Redesigning a minibinder against a Thermoanaerobacterium PTS EIIB domain

The surface this binder covered was mostly one face of a target helix, with a glycine-rich loop at one end, a hydrophobic patch in the middle and charged side chains farther along. The target was a PTS EIIB type-2 domain-containing protein from Thermoanaerobacterium, and the binder was a three-helix miniprotein of 64 residues.

Target sequence: MKILTVCGVGSGTSLILRMTVEDILSENGIKAEVSACDAGTAVSEPCDLILTSKEIAKIIRRDDVPVVIIDNFINKNEISGKLMPFIK

Starting binder: SKPPSPKEMEMLIDAMAEHIAEAIKNGNEDEQFWAPMAKIIEKYMTLEDRRKLLEKILERLAQQ

A model of the two together, with the target as the first chain:
Amino acid sequence: MKILTVCGVGSGTSLILRMTVEDILSENGIKAEVSACDAGTAVSEPCDLILTSKEIAKIIRRDDVPVVIIDNFINKNEISGKLMPFIK
Amino acid sequence: SKPPSPKEMEMLIDAMAEHIAEAIKNGNEDEQFWAPMAKIIEKYMTLEDRRKLLEKILERLAQQ
């Protein structure tokens, strides 16, 4: 399973999002590859799930994989709640 | 290349957490800052190291 974390402008907040997702997966004993990338790469990068912002979701227009919108990239409770339906 | 010792890794985690938290607070989006940070994490850090780094970053962000 491969998860993309995508930020619009820089790699900084997508790095934090990636680290948070890795932490959640580890806590639940779930094996997945997590990769941070920019929106341009995310348009076509092979993956099983995308976590991104509302604005980036509109830009990348991926209909081949689930796109999960995260409002606050440093909010672990939000990220965990939205991620869990796809990894259980 | 030689992996950091446990003590060197602890010092690296502390330093990175300080600079990353400051960068987030200041809205720094400079790839010349973020790309090296991502590379160190990818190359040298175990999952446990990354968890410790994230924890320290969040602690520093909460201290405002």
């Amino acid at each position: 399973m491969k998860i993309l974390t995508v930020c619009g402008v820089g790699s900084g907040t997508s790095l934090i999002l990636r680290m948070t997702v890795e932490d959640i997966l580890s806590e639940n004993g779930i094996k997945a590859e997590v990769s941070a990338c920019d929106a341009g790469t995310a348009v076509s990068e092979p993956c099983d799930l995308i976590l991104t912002s509302k604005e980036i979701a509109k830009i990348i227009r991926r209909d081949d994989v689930p796109v999960v919108i995260i409002d606050n990239f440093i909010n672990k409770n939000e990220i965990s709640g939205k991620l869990m339906p796809f990894i259980k | 290349s030689k992996p950091p010792s446990p003590k060197e890794m602890e010092m690296l985690i502390d330093a990175m957490a300080e600079h990353i938290a400051e960068a987030i607070k200041n809205g720094n989006e400079d790839e010349q800052f973020w790309a090296p940070m991502a590379k160190i994490i990818e190359k040298y850090m175990t999952l446990e190291d990354r968890r410790k780094l994230l924890e320290k970053i969040l602690e520093r962000l909460a201290q405002q």

Every structure and outcome here was computed, and none was measured at the bench.

In the starting model, binder Ile24 and Ile57 rested on target Ile16, Trp34 covered target Gly12 and Leu15, and Ile41 also met Leu15. Binder Leu53 and Leu54 shared target Met19, and Leu61 reached target Ile74. Salt bridges joined binder Glu42 to target Arg18 and binder Arg50 to target Glu22. A script chose the substitutions, making each candidate from the best design so far, the incumbent.

Carrying H19L+N28D+K39H, the binder was predicted to be about unchanged in binding relative to the incumbent. These positions, in helix 1, the following loop and helix 2, had no consistent contact with the target before or after, which plausibly explains the indifference. The starting design stayed.

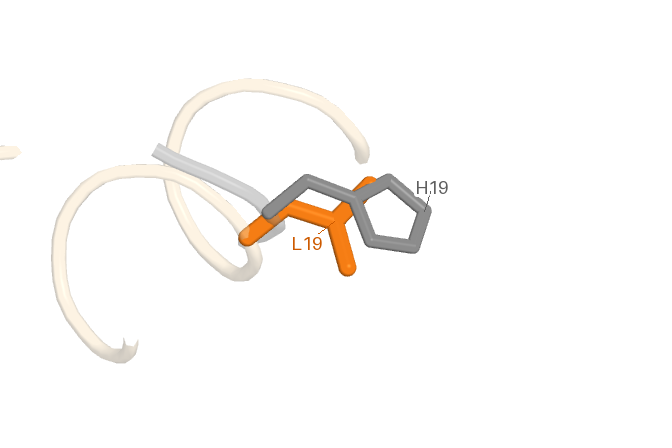
H19L, with the old side chain gray and the new one orange; target residues, blue in these close-ups, are too distant to appear here. These views use one predicted model apiece and draw its polar contacts as dashes; some don't hold up in repeat predictions, and the text doesn't count them.

I20N+E29Y+I57N on the binder sent predicted binding down, and the candidate could not be placed reliably. Binder Ile57 had leaned on target Ile16, Ile20 had grazed it, and loop residue Glu29 had lain against target Val9. Polar asparagines would make a poor cover for an isoleucine, although the bulky new tyrosine may also have contributed.

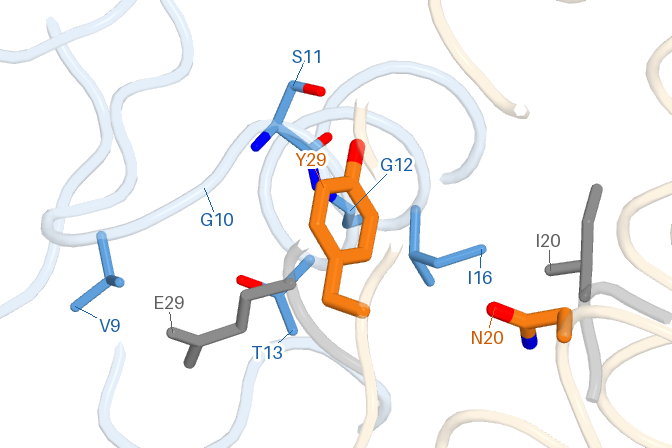
E29Y and I20N overlaid on the earlier pose, near target Val9 through Thr13 and Ile16.

I20P+W34H+E42D probably impaired binding severely, according to the prediction, which gave no dependable pose. Proline could have disrupted helix 1, histidine offered less surface than binder Trp34 to target Gly12 and Leu15, and aspartate had less reach than binder Glu42 toward target Arg18. Any of these could have mattered.

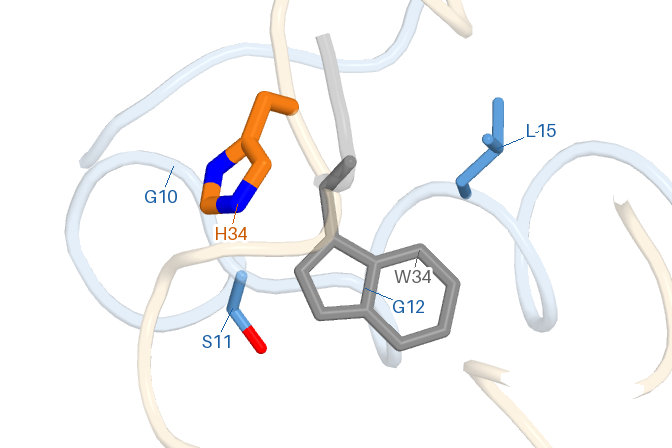
W34H beside target Gly10, Ser11, Gly12 and Leu15.

With E31Q+W34H+L47N, the binder was expected to bind less well than the incumbent, and its placement was uncertain. Binder Glu31 had hydrogen-bonded to target Ser11, while Leu47 in helix 3 had no regular partner. Glycine leaves room for a broad ring to lie close to the backbone, so losing the tryptophan over target Gly12 was a reasonable suspect, though W34H was never tested alone.

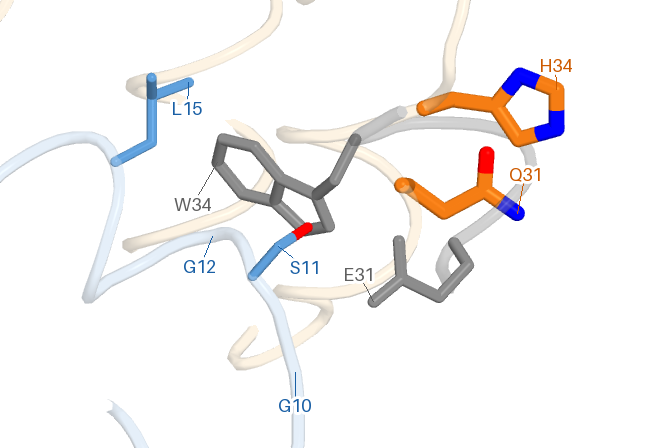
W34H and E31Q overlaid on the earlier pose, with target Gly10, Ser11, Gly12 and Leu15.

E31S+A38Q+R50N left computed binding roughly flat, and the incumbent was kept. The binder sat differently, without the hydrogen bond from Glu31 to target Ser11 or the light touch of Ala38 on target Leu15. Binder Arg50 had paired with target Glu22 but also lain near the like-charged target Arg18, so its removal may have cost an attraction while relieving a repulsion.

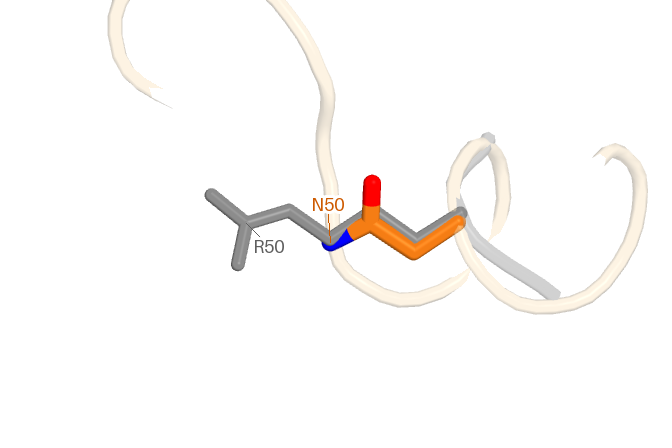
R50N, with the old binder superimposed on the new pose and no target residue in range.

H19L+P36A+Y44R probably weakened binding, going by the model, and no clear pose emerged. None of these binder residues in helices 1 and 2 had held a lasting contact with the target, so the contacts did not explain the loss.

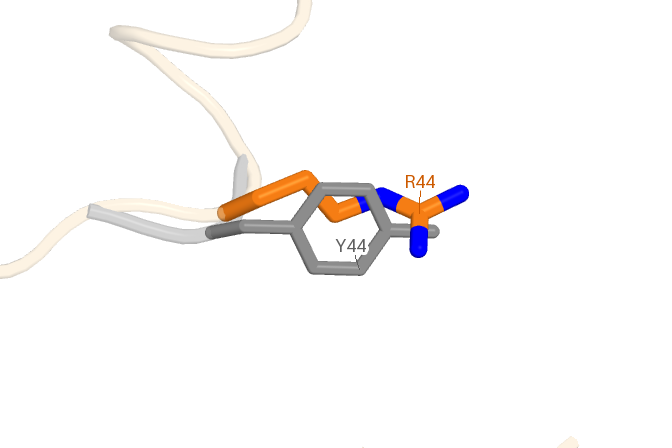
Y44R overlaid on the earlier pose, with no target residue near enough to draw.

Bearing I24F+E42K+L61V, the binder was greatly impaired in predicted binding and had no trustworthy placement. Lysine put a positive charge where binder Glu42 had paired with target Arg18, a likely source of repulsion. The other substitutions changed hydrophobic shapes, enlarging the side chain that had met target Ile16 and shortening the one that had reached target Ile74.

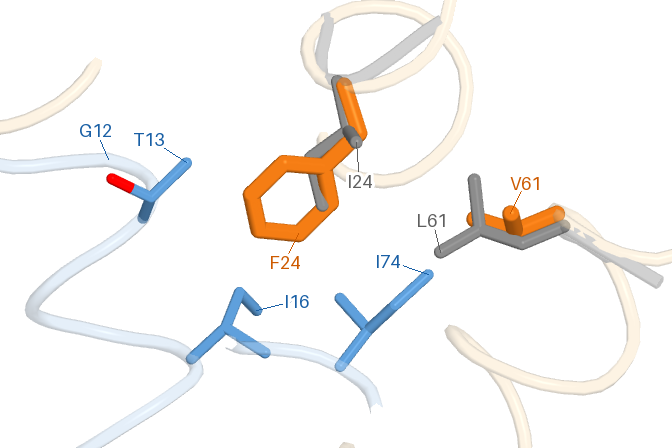
I24F and L61V overlaid on the earlier pose, with target Gly12, Thr13, Ile16 and Ile74.

E31F+L53F+L58V took modelled binding far below the incumbent's, leaving the pose unresolved. Phenylalanine could not replace the hydrogen bond from binder Glu31 to target Ser11, but an earlier candidate had lost that bond without evident cost. Crowding seemed likelier, either there or where binder Leu53 had fitted against target Met19. Binder Leu58 had only brushed target Ile74.

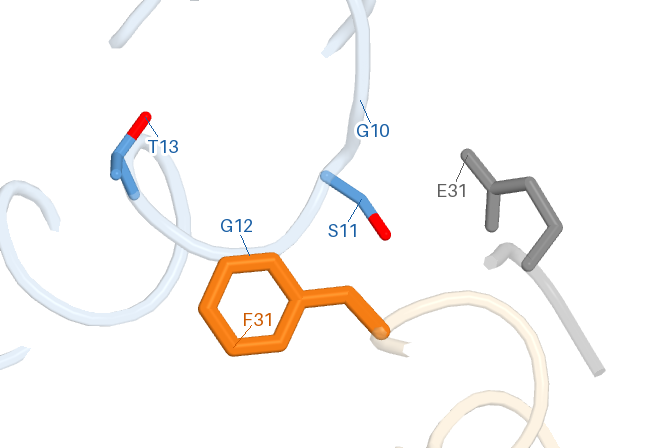
E31F overlaid on the earlier pose, next to target Gly10 through Thr13.

K2P+P36L+E55R probably improved binding, as computed, and this candidate became the incumbent. None of the three positions engaged the target consistently before or after. The new contact appeared elsewhere, with binder Arg51 settling against target Ser26. Replacing a proline in helix 2 with helix-friendly leucine may have steadied the fold, and reversing a charge in helix 3 may have nudged Arg51, one turn away. Those were only inferences, and the proline added to the N-terminal loop could not be ruled out.

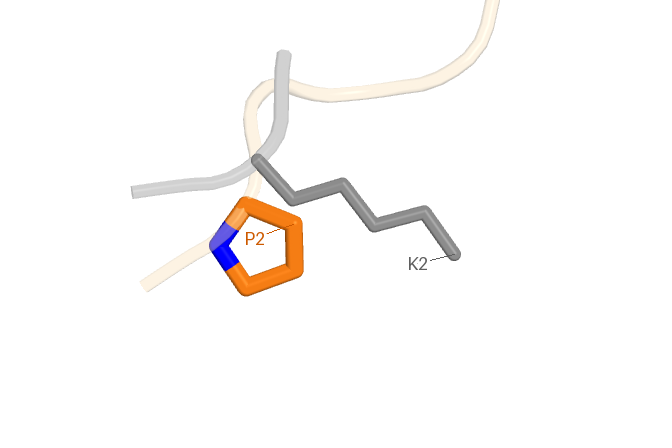
K2P, with no target residue close enough to show.

Carrying I41V+E42R+R51G, the binder was predicted to bind more weakly than the new incumbent. It adopted another pose, in which none of these positions held on to the target. Binder Ile41 had covered target Leu15, Glu42 had paired with target Arg18, and Arg51 had made a salt bridge to target Asp23 and a hydrogen bond to target Ser26. Reversing one charge and deleting another plausibly spoiled the match, and glycine may also have loosened helix 3.

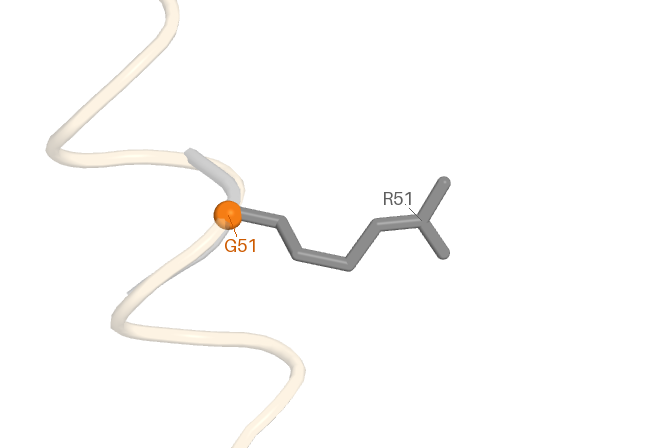
R51G, with the old binder placed on the new pose and no target residue nearby.

E42I+L47F+L53M on the binder kept expected binding about level and was not carried forward. In a changed pose, binder position 42 lost its salt bridge to target Arg18, position 53 left target Met19, and position 47 no longer skimmed target Glu22 and Ser26. These contacts gave no account of why the prediction held up.

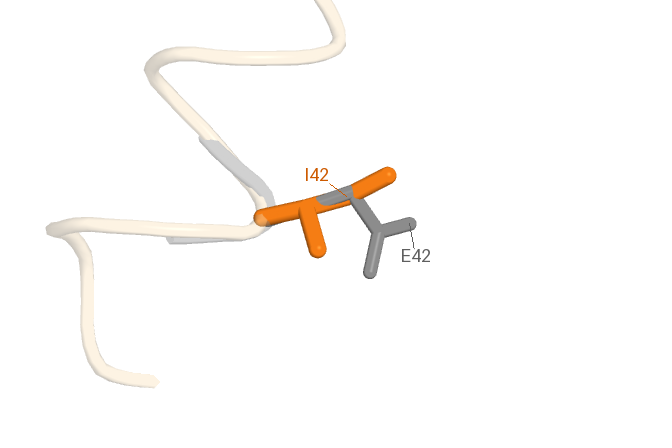
E42I, with the old binder aligned to the new pose and no target residue within range.

W34L+L53F+L54F probably reduced binding, in the model's view. The binder shifted, giving up the contacts of Trp34 with target Gly12 and Leu15, Leu53 with target Met19, and Leu54 with target Met19, Thr20 and Asp23. All the replacements were hydrophobic, which suggested that this patch was sensitive to shape as well as greasiness.

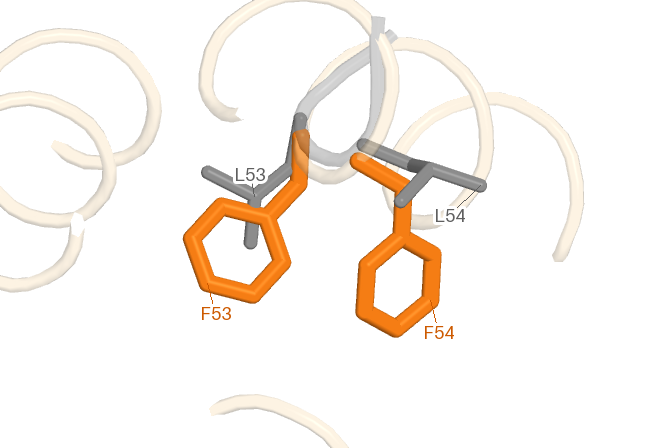
L54F and L53F, with the old binder superimposed on the new pose and no target residue close by.

With E29D+R51I+L54I, the binder was essentially unchanged in predicted binding, so the incumbent stood. Binder Glu29 had been only marginally in touch with target Gly10, but the altered pose also dropped the polar contacts of Arg51 and the packing of Leu54. The contacts did not explain the tie, which cautioned against calling either helix 3 residue indispensable.

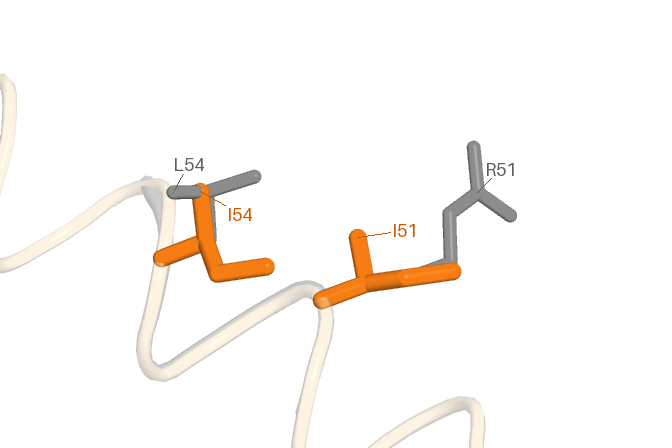
L54I and R51I, with the old binder set on the new pose and no target residue near enough to draw.

E42F+R50E+L53V left modelled binding about flat against the incumbent and was set aside. The binder again lay differently, and the new side chains did not take over the old contacts with target Arg18, Glu22 and Met19, respectively. Glutamate at binder position 50 would have faced the like-charged target Glu22 in the old pose, which may have encouraged the move.

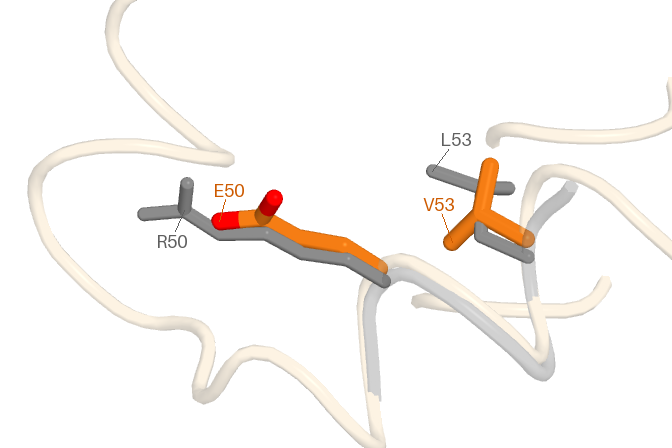
R50E and L53V, with the old binder aligned to the new pose and no target residue in range.

E29I+M37W+L54Y probably impaired binding, by the prediction. Binder Met37 in helix 2 had only grazed target Leu15, whereas Trp37 lay against target Ile16 and Ile74 in a new pose. Ile29 found no stable partner, and Tyr54 lost the leucine's seat on target Met19, Thr20 and Asp23. As with L54F, a ring at this position may have been too bulky.

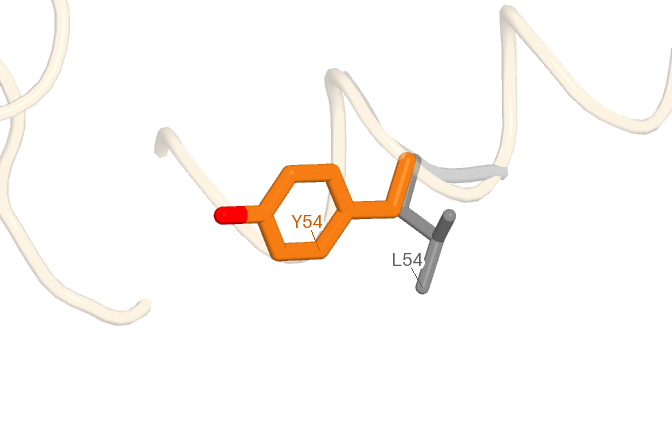
L54Y, with the old binder placed on the new pose and no target residue close enough to show.

Carrying K7E+E22D+E42Y, the binder was greatly improved in predicted binding and became the incumbent. Binder positions 7 and 22, both in helix 1, made no persistent target contact in either form. Binder Glu42 had offered a salt bridge to target Arg18, whereas Tyr42 lay across target Leu15, Arg18 and Glu22 and hydrogen-bonded to that glutamate. Binder Arg51 also gained packing against target Asp23, and Arg50 was no longer close to the like charge of target Arg18.

Tyrosine plausibly suited this boundary between hydrophobic and charged surface, because its ring can cover leucine and the carbon stems of charged residues while its hydroxyl bonds to a carboxylate. The earlier phenylalanine lacked that hydroxyl, but it came with different companions, so the comparison did not isolate the tyrosine's share of the gain.

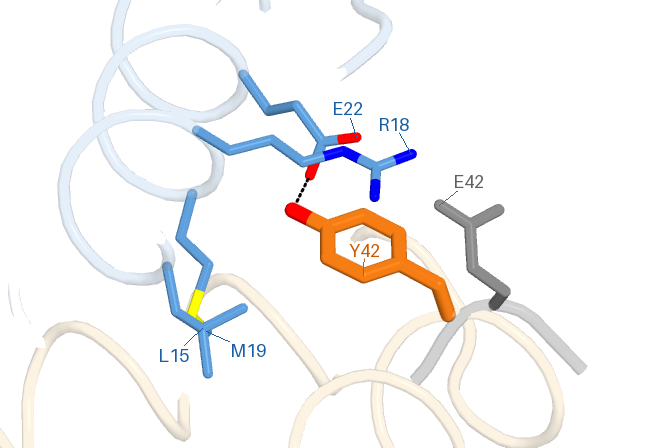
E42Y with target Leu15, Arg18, Met19 and Glu22.

I24F+R50K+L54W drove computed binding far down from this incumbent. The binder moved, losing the contact of Ile24 with target Ile16, the salt bridge from Arg50 to target Glu22, and the fit of Leu54 among target Ile16, Met19, Thr20 and Asp23. Lysine preserved the charge, so the oversized rings seemed the likelier cause, in keeping with earlier candidates that had aromatics at these positions.

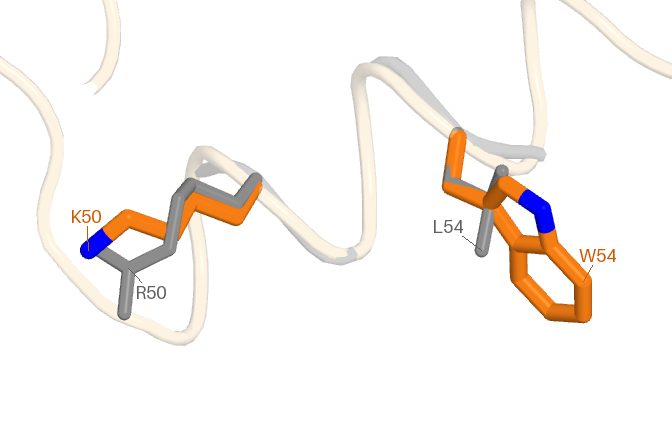
L54W and R50K, with the old binder superimposed on the new pose and no target residue nearby.

E31N+I41P+Y42T probably weakened binding greatly, according to a prediction that yielded no reliable pose. Binder Glu31 no longer had a regular target partner, but Ile41 had covered target Leu15 and Met19. Proline there could have distorted helix 2, and threonine next door was presumably too short to span target Leu15, Arg18 and Glu22 as the tyrosine had.

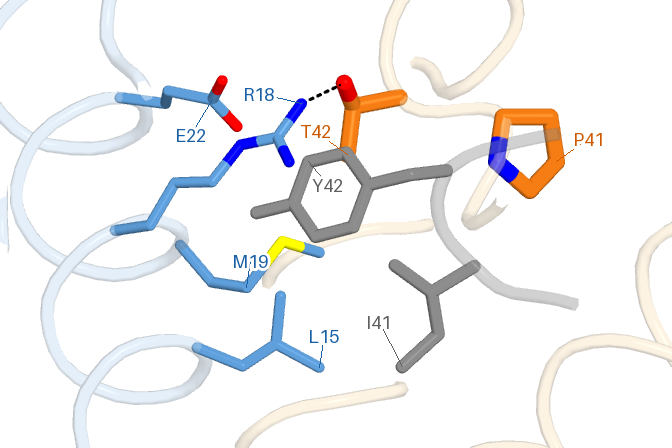
Y42T and I41P with target Leu15, Arg18, Met19 and Glu22.

The best design overall combined K2P+P36L+E55R with K7E+E22D+E42Y. It was predicted to bind far better than the starting design, with a confidently modelled interface.

Final binder: SPPPSPEEMEMLIDAMAEHIADAIKNGNEDEQFWALMAKIIYKYMTLEDRRKLLRKILERLAQQ

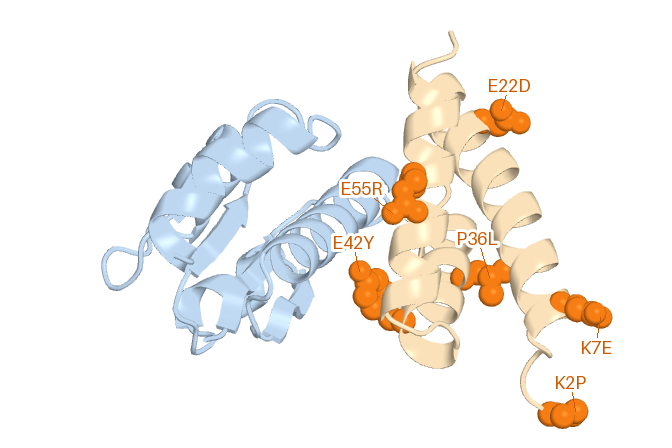
The whole final complex, with the target pale blue, the binder pale orange and the side chains that differ from the start as orange spheres.

Against this target, the predictions favored a closely fitted hydrophobic center. That meant isoleucines at binder positions 24 and 57 on target Ile16, Ile41 on target Leu15 and Met19, leucines at 53 and 54 around target Met19, and the broad ring of Trp34 over target Gly12 and Leu15. Toward the charged end, the favored design had Tyr42 spanning target Leu15, Arg18 and Glu22, with Arg50 paired to target Glu22 and Arg51 to target Asp23 and Ser26. The case for the arginines was weaker, since some candidates lacking one held level in other poses.

The predictions went against candidates with aromatics at binder positions 24, 53 or 54, a smaller residue at 34, a positive charge at 42, asparagines facing target Ile16, or new prolines inside helices. Since the substitutions always came in groups, these were patterns rather than isolated effects. On balance, the predictions favored intact helices, aliphatic side chains around target Ile16 and Met19, and a hydrogen-bonding aromatic where the hydrophobic patch met the charges.